The target is a DUF5335 family protein from an unclassified Colwellia.

Target sequence: MTKYEIEPFNWQYLLNQLSIELENKTIHVEIIGESIGDLFKARDMTLIELIYDNKKDTVKIVCDHLVHLIKSPLTISFQQDQGVMNAIEILDDNVKKNVVKFKDPFLVPRP

Starting nanobody, numbered sequentially along the chain: EVQLVESGGGLVQAGGSLRLSCVASGITISDKKMAWYRQPPGNERDWVATIYKDITVAADSVKGRFTVSRDNAKNTLYLQMNSLEPEDTATYYCWDQGLQIWGQGTLVTVSS

Structure prediction before any mutation:
Amino acid sequence: MTKYEIEPFNWQYLLNQLSIELENKTIHVEIIGESIGDLFKARDMTLIELIYDNKKDTVKIVCDHLVHLIKSPLTISFQQDQGVMNAIEILDDNVKKNVVKFKDPFLVPRP
Amino acid sequence: EVQLVESGGGLVQAGGSLRLSCVASGITISDKKMAWYRQPPGNERDWVATIYKDITVAADSVKGRFTVSRDNAKNTLYLQMNSLEPEDTATYYCWDQGLQIWGQGTLVTVSS
């Protein structure tokens, strides 16, 4: 399991590209505190949109029954295993991990 | 006009320390999300560390050695670099994430 951080300069471009690949995929959303564990879970959501907006400094996760906004994220990273991406982790401004897990992992192409 | 001006770079022996400064003009940087980046010779620009309010995060390659801080009264962002290695040789840039603006950079050379 390897975590790769996305440079903040590239967040908008990379998340918007990823959103196209993930449209209509089944995902789980979790929010995890450093010392408390799971604070929130939403399972089996259909992803509609996953974007970062530079002007608002906000990650927007839109699902069929959930809209989740993460303001002022500190880091955004991929979690992957042997080249297959299985999650996106977003550290928010309260140092909580917002994890978007993919039910069906997909291969991350090399540039 | 908004400007970010880095300073404090220079030549240092491996194992040494430097403190970089980024002075902002035309904006107040208190509570802004700011970052340091570096560009090693012949390579792409790499993220080093981010500060937002009182929270800091750093790339794994510099964690424990580099500390980002801010002096709101002087409108200045700092990068304290300790235990420098030759691989830290780069031009260091500060960056305001909200405005998407860069400083002009300050060169750090770490000799073995």
């Amino acid at each position: 399991m390897t975590k790769y951080e996305i440079e903040p300069f590239n967040w908008q471009y990379l998340l918007n590209q990823l959103s196209i690949e993930l449209e209509n995929k089944t995902i789980h959303v979790e929010i995890i505190g450093e010392s408390i564990g799971d604070l929130f879970k939403a399972r089996d959501m259909t992803l509609i949109e996953l974007i970062y907006d530079n002007k608002k400094d906000t990650v927007k996760i839109v699902c069929d029954h959930l809209v989740h906004l993460i303001k002022s994220p500190l880091t955004i990273s991929f979690q992957q295993d042997q080249g297959v991406m299985n999650a996106i982790e977003i550290l928010d401004d309260n140092v909580k991990k917002n994890v978007v897990k993919f039910k069906d992992p997909f291969l991350v192409p090399r540039p | 006009e908004v400007q970010l001006v880095e300073s404090g770079g220079g030549l240092v022996q491996a194992g040494g320390s430097l403190r970089l400064s980024c002075v902002a003009s035309g904006i107040t940087i208190s509570d802004k999300k700011m970052a340091w980046y570096r560009q090693p010779p012949g390579n792409e620009r790499d993220w080093v560390a981010t500060i937002y309010k009182d929270i800091t995060v750093a790339a794994d390659s510099v964690k424990g050695r580099f500390t980002v801080s801010r002096d709101n009264a002087k409108n200045t962002l700092y990068l304290q670099m300790n235990s420098l290695e030759p691989e830290d040789t780069a031009t260091y840039y500060c960056w305001d994430q909200g405005l998407q603006i860069w400083g002009q950079g300050t060169l750090v050379t770490v000799s073995s």

Nothing here is measured in the lab: every structure and every effect on binding is a computed prediction.

## Mutant 1: Q97M

The binder's Q97, in CDR3, hydrogen-bonds to target Y52. Assuming the binder acquires Q97M, the complex is predicted to be less stable. The mutant cannot be placed reliably on the target. Methionine is similar in length but lacks the amide, so the polar contact probably matters.

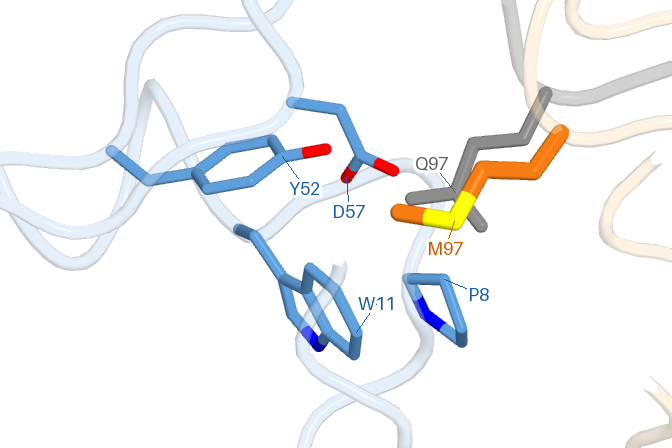
Q97M near target P8, W11, Y52 and D57, with the old side chain gray, the new one orange and target residues blue. Dashes in these pictures mark polar contacts in a single prediction; only those that persist from model to model count as bonds in the text.

## Mutant 2: Q97K/L99S

This pair replaces the same glutamine and L99, a CDR3 residue with no steady target contact. Q97K/L99S is predicted to reduce affinity sharply. No dependable binding arrangement emerges. Lysine may substitute poorly for the amide, but serine could also unsettle the loop.

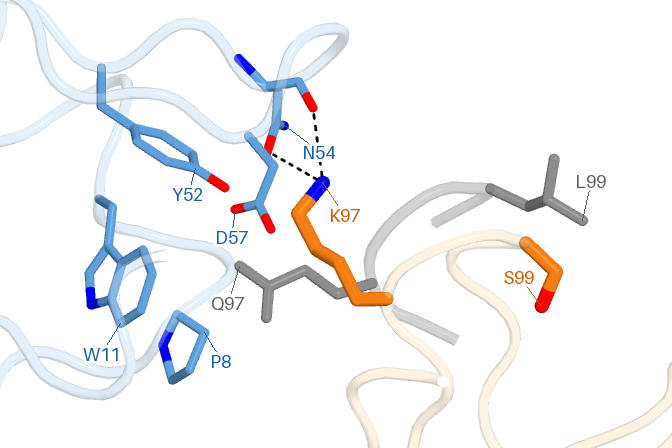
Q97K/L99S beside target Y52, N54 and D57.

## Mutant 3: I55L/A59V

In CDR2, I55 rests against target L74 and V95, while A59 makes no lasting contact. Given I55L/A59V, the model expects improved binding, and this mutant becomes the parent.

L55 additionally reaches target D93, and V59 grazes target E5. Elsewhere, binder K33 meets target S72, binder Y37 hydrogen-bonds to target E7, and binder Q97 to the target's N54 backbone. Binder D46 no longer sits near the like-charged E7. The interface seems to settle more favorably, though neither replacement can take sole credit.

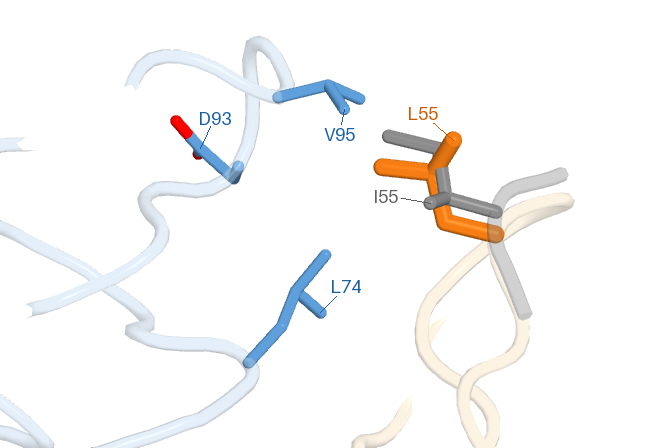
I55L beside target L74, D93 and V95.

## Mutant 4: T50Y

T50, in CDR2, only brushes target P8. The predicted effect of T50Y, judged against the parent, is a large reduction in binding. The mutant's position on the target becomes uncertain, plausibly because the ring is too big for this space.

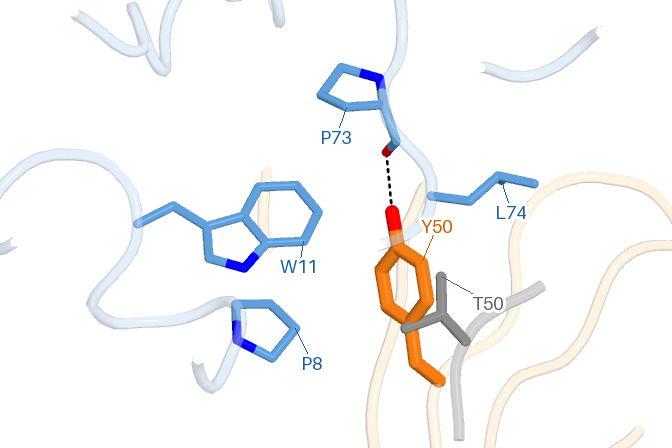
T50Y near target P8, W11, P73 and L74.

## Mutant 5: K33L/L55N/Q97H

K33, in CDR1, forms a salt bridge with target D57, touches S72 and hydrogen-bonds to the P73 backbone. L55 covers target L74, D93 and V95, and Q97 engages target Y52, N54 and D57. With K33L/L55N/Q97H, the modelled complex is far less stable and has no well-defined arrangement. Leucine cannot form the salt bridge and asparagine offers less nonpolar surface, but the three effects are inseparable.

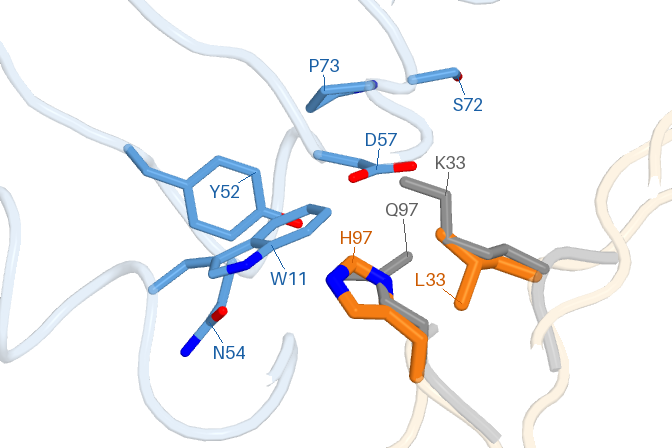
Q97H and K33L, overlaid on the parent's pose, near target Y52, N54, D57, S72 and P73.

## Mutant 6: T50L

The parent still has T50, with its slight contact to target P8. T50L is predicted to enhance affinity and is carried forward. L50 sits properly against P8. A medium-sized nonpolar side chain likely fills a gap that threonine leaves and tyrosine overfills.

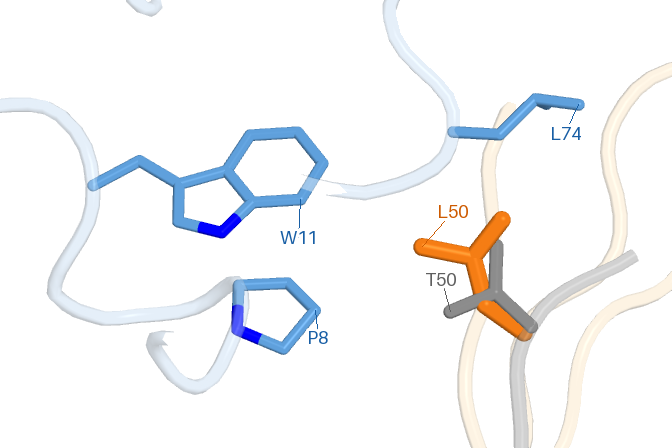
T50L near target P8, W11 and L74.

## Mutant 7: Q100Y

Q100, in CDR3, lightly touches target F9 and N54. Given Q100Y, expected binding is essentially unaltered, so the parent stays. Y100 lies against both residues and hydrogen-bonds to the F9 backbone, yet these contacts bring no clear gain.

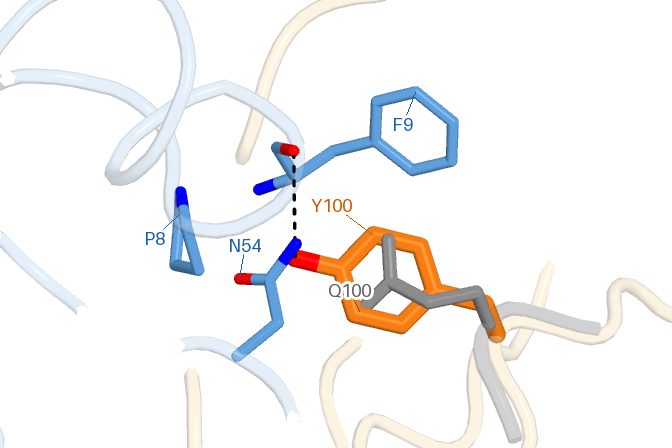
Q100Y beside target P8, F9 and N54.

## Mutant 8: T28I

T28, in CDR1, has no steady partner on the target. The computed effect of T28I is neutral, and it is not kept. Binder W47 picks up a contact with target E5, but I28 itself stays clear of the interface, which probably explains the indifference.

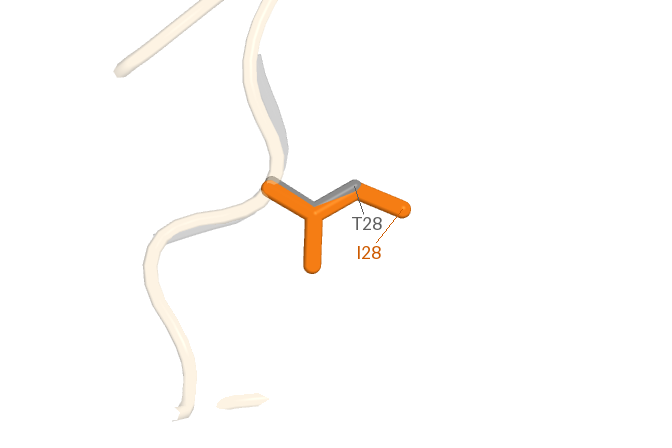
T28I, with no target residue close enough to draw.

## Mutant 9: K33R/L50Q

K33 pairs with target D57, and L50 leans on target P8. Once the binder acquires K33R/L50Q, the predicted complex is much less stable, and its geometry is unreliable. Arginine keeps the charge but may not fit, while glutamine puts a polar group against the proline ring. Either could be responsible.

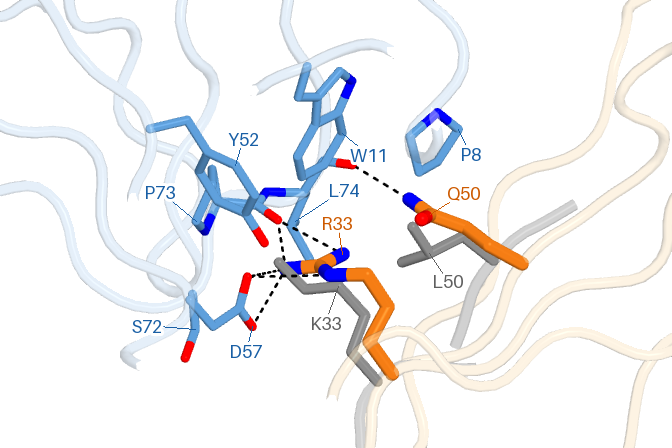
K33R/L50Q near target P8, D57, S72 and P73.

## Mutant 10: D54T

The binder's D54, in CDR2, makes no consistent target contact. D54T is predicted to be affinity-neutral, leaving the parent in place. Threonine finds no partner either, so the charge here seems to matter little.

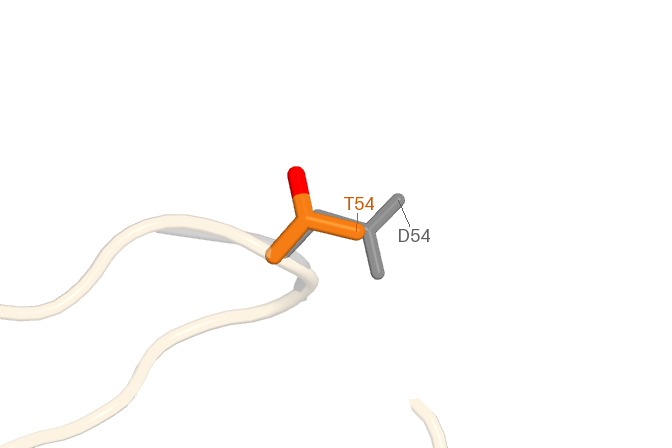
D54T, with no target residue within drawing range.

## Mutant 11: Y52R/L55I/Q97K

The binder's Y52, in CDR2, hydrogen-bonds to target S72 and lies against S72, L74 and D93. L55 also touches L74 and D93, while Q97 engages target Y52, N54 and D57. Given Y52R/L55I/Q97K, the model expects greatly diminished binding.

R52 keeps the S72 hydrogen bond and L74 contact, but both R52 and I55 lose D93. K97 hydrogen-bonds to target Y52 and N54 but leaves D57. Hydrogen bonds largely survive, suggesting that lost close packing contributes to the drop.

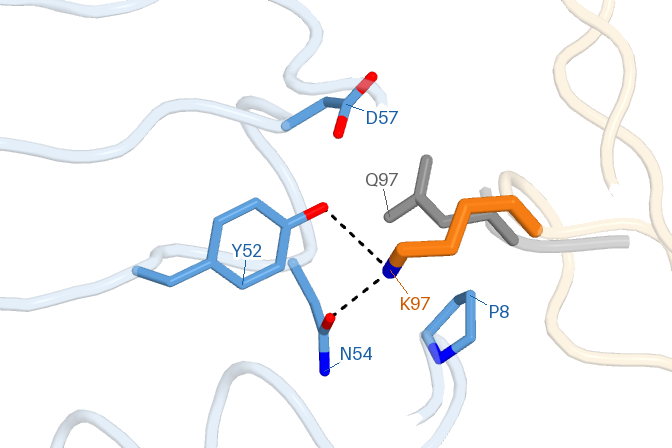
Q97K beside target P8, Y52, N54 and D57.

## Mutant 12: K33R/Y52R/Q100L

K33 bridges to target D57, binder Y52 covers target S72, L74 and D93, and Q100 skims target F9 and N54. Against the parent, K33R/Y52R/Q100L brings a large predicted reduction in binding. No trustworthy pose results. Two arginines near target S72 may crowd or repel each other, though no replacement is isolated.

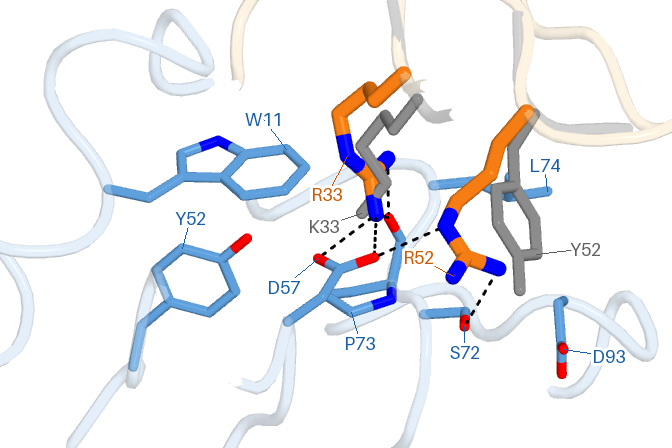
K33R and Y52R near target D57, S72, P73, L74 and D93.

## Mutant 13: Y52F

Y52F removes the hydroxyl from the binder tyrosine that hydrogen-bonds to target S72. Assuming this replacement, the modelled complex is about as stable as before, and the parent is retained. F52 loses that bond and the L74 contact but still lies against S72 and D93. The ring appears to matter more than its hydroxyl.

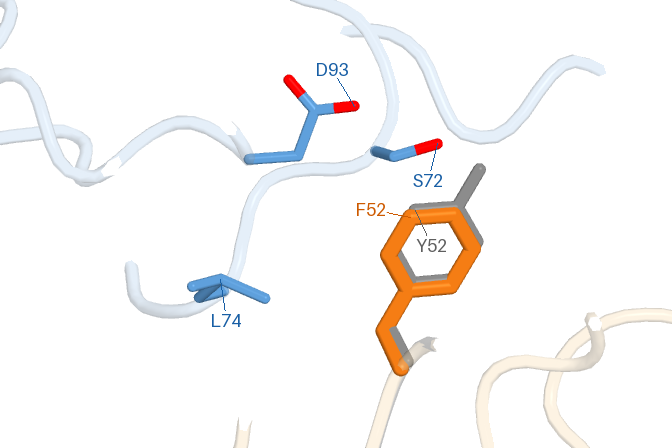
Y52F beside target S72, L74 and D93.

## Mutant 14: V57D

The binder's V57, in CDR2, rests on target T75. V57D is predicted to reduce affinity. The aspartate still touches T75 but sits close to target E5, so repulsion between negative charges is the likely cost. Nearby, target L74 trades its contact with binder Y52 for one with L50.

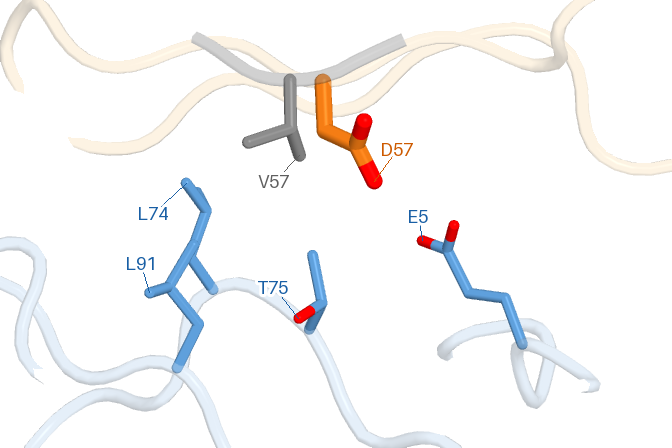
V57D near target E5, L74, T75 and L91.

## Mutant 15: K33L/L55Y/W95Y

K33 holds target D57, L55 touches target L74 and D93, and W95 in CDR3 lies against target P8 and F9. Given K33L/L55Y/W95Y, expected binding is severely diminished, with no clear docking position. The lost salt bridge, extra bulk at 55 and a smaller ring at 95 could each contribute.

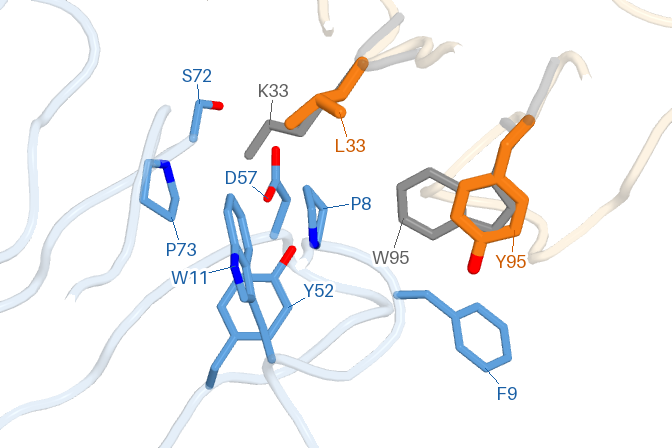
K33L and W95Y, overlaid on the parent's pose, near target P8, F9, D57 and P73.

## Mutant 16: L55D/Q97T/Q100E

L55 contacts target L74 and D93, Q97 hydrogen-bonds to target Y52 and N54, and Q100 brushes target F9 and N54. The computed effect of L55D/Q97T/Q100E is a steep reduction in binding. The mutant cannot be positioned with confidence. Aspartate would face the like-charged D93, and threonine may be too short to reach glutamine's partners.

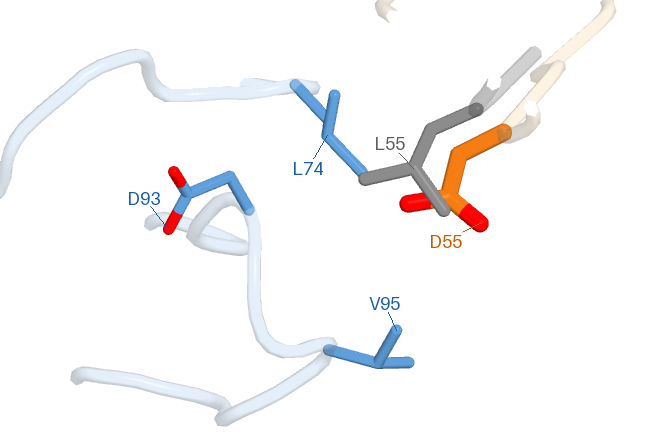
L55D beside target L74, D93 and V95.

## Mutant 17: L50W

L50 sits against target P8. If the binder acquires L50W, the complex is predicted to be far less stable. As with tyrosine here, no reliable pose appears, supporting the idea that this space admits leucine but not a large ring.

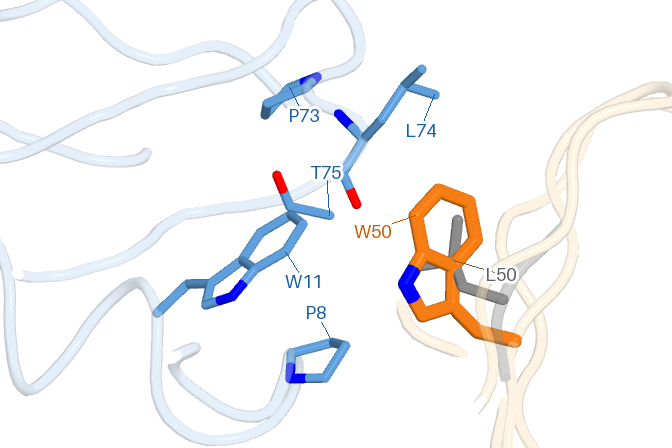
L50W near target P8, W11, P73, L74 and T75.

## Mutant 18: K33M/L50P

K33 supplies the salt bridge to target D57, and L50 the contact with target P8. K33M/L50P is predicted to lower affinity drastically, leaving the binding geometry unresolved. Methionine lacks the charge, and proline may distort the binder's strand. Their shares of the loss are unknown.

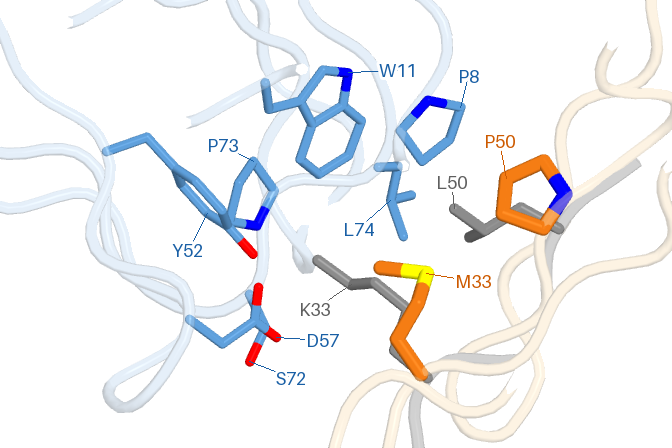
K33M/L50P, overlaid on the parent's pose, near target P8, D57, S72 and P73.

## Mutant 19: K32R/D54T/Q100Y

Binder K32, in CDR1, and D54 have no steady target contacts, while Q100 grazes target F9 and N54. Given K32R/D54T/Q100Y, the model expects improved binding, and this mutant becomes the parent.

R32 and T54 stay out of contact. Y100 lies against F9 and N54, hydrogen-bonding to the F9 backbone and now also to N54. However, Q100Y and D54T are each neutral alone, and K32R is never tested alone, so the contacts do not fully explain the gain.

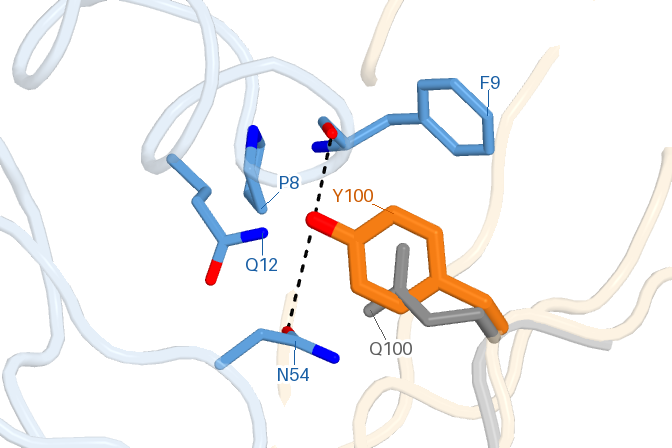
Q100Y beside target P8, F9, Q12 and N54.

## What the target wants

The best design carries K32R/T50L/D54T/I55L/A59V/Q100Y. Its predicted binding is far better than the starting nanobody's, although the modelled interface is only moderately confident.

Final sequence: EVQLVESGGGLVQAGGSLRLSCVASGITISDRKMAWYRQPPGNERDWVALIYKTLTVAVDSVKGRFTVSRDNAKNTLYLQMNSLEPEDTATYYCWDQGLYIWGQGTLVTVSS

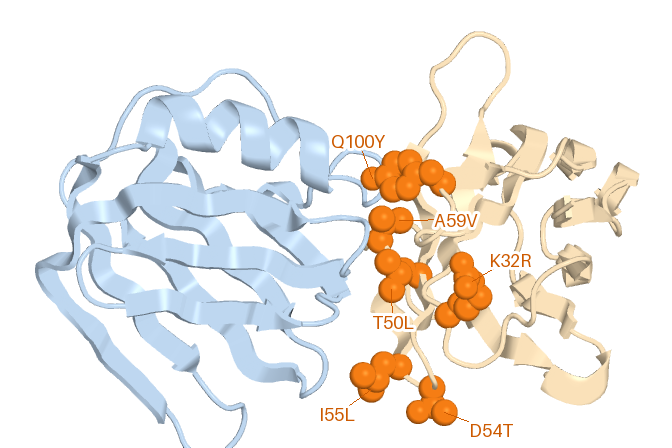
The final complex, with the target pale blue, the binder pale orange and side chains differing from the start as orange spheres.

Around target P8 and F9, the predictions favor nonpolar and aromatic cover. Leucine at binder position 50 is the only replacement that helps on its own, joining Y37, W47, W95, Y100 and W102 in this area. Along target S72, L74, T75 and D93, they favor an aromatic ring at binder 52, leucine at 55 and uncharged valine at 57.

The polar side of the interface is best served by binder Q97, hydrogen-bonding to target Y52 and N54, and binder K33, paired with target D57. Every mutant that replaces either fares worse, though K33 is never changed alone.

The predictions argue against large rings at binder 50, a negative charge at 57 and, less certainly, at 55, and arginine at 33 or 52.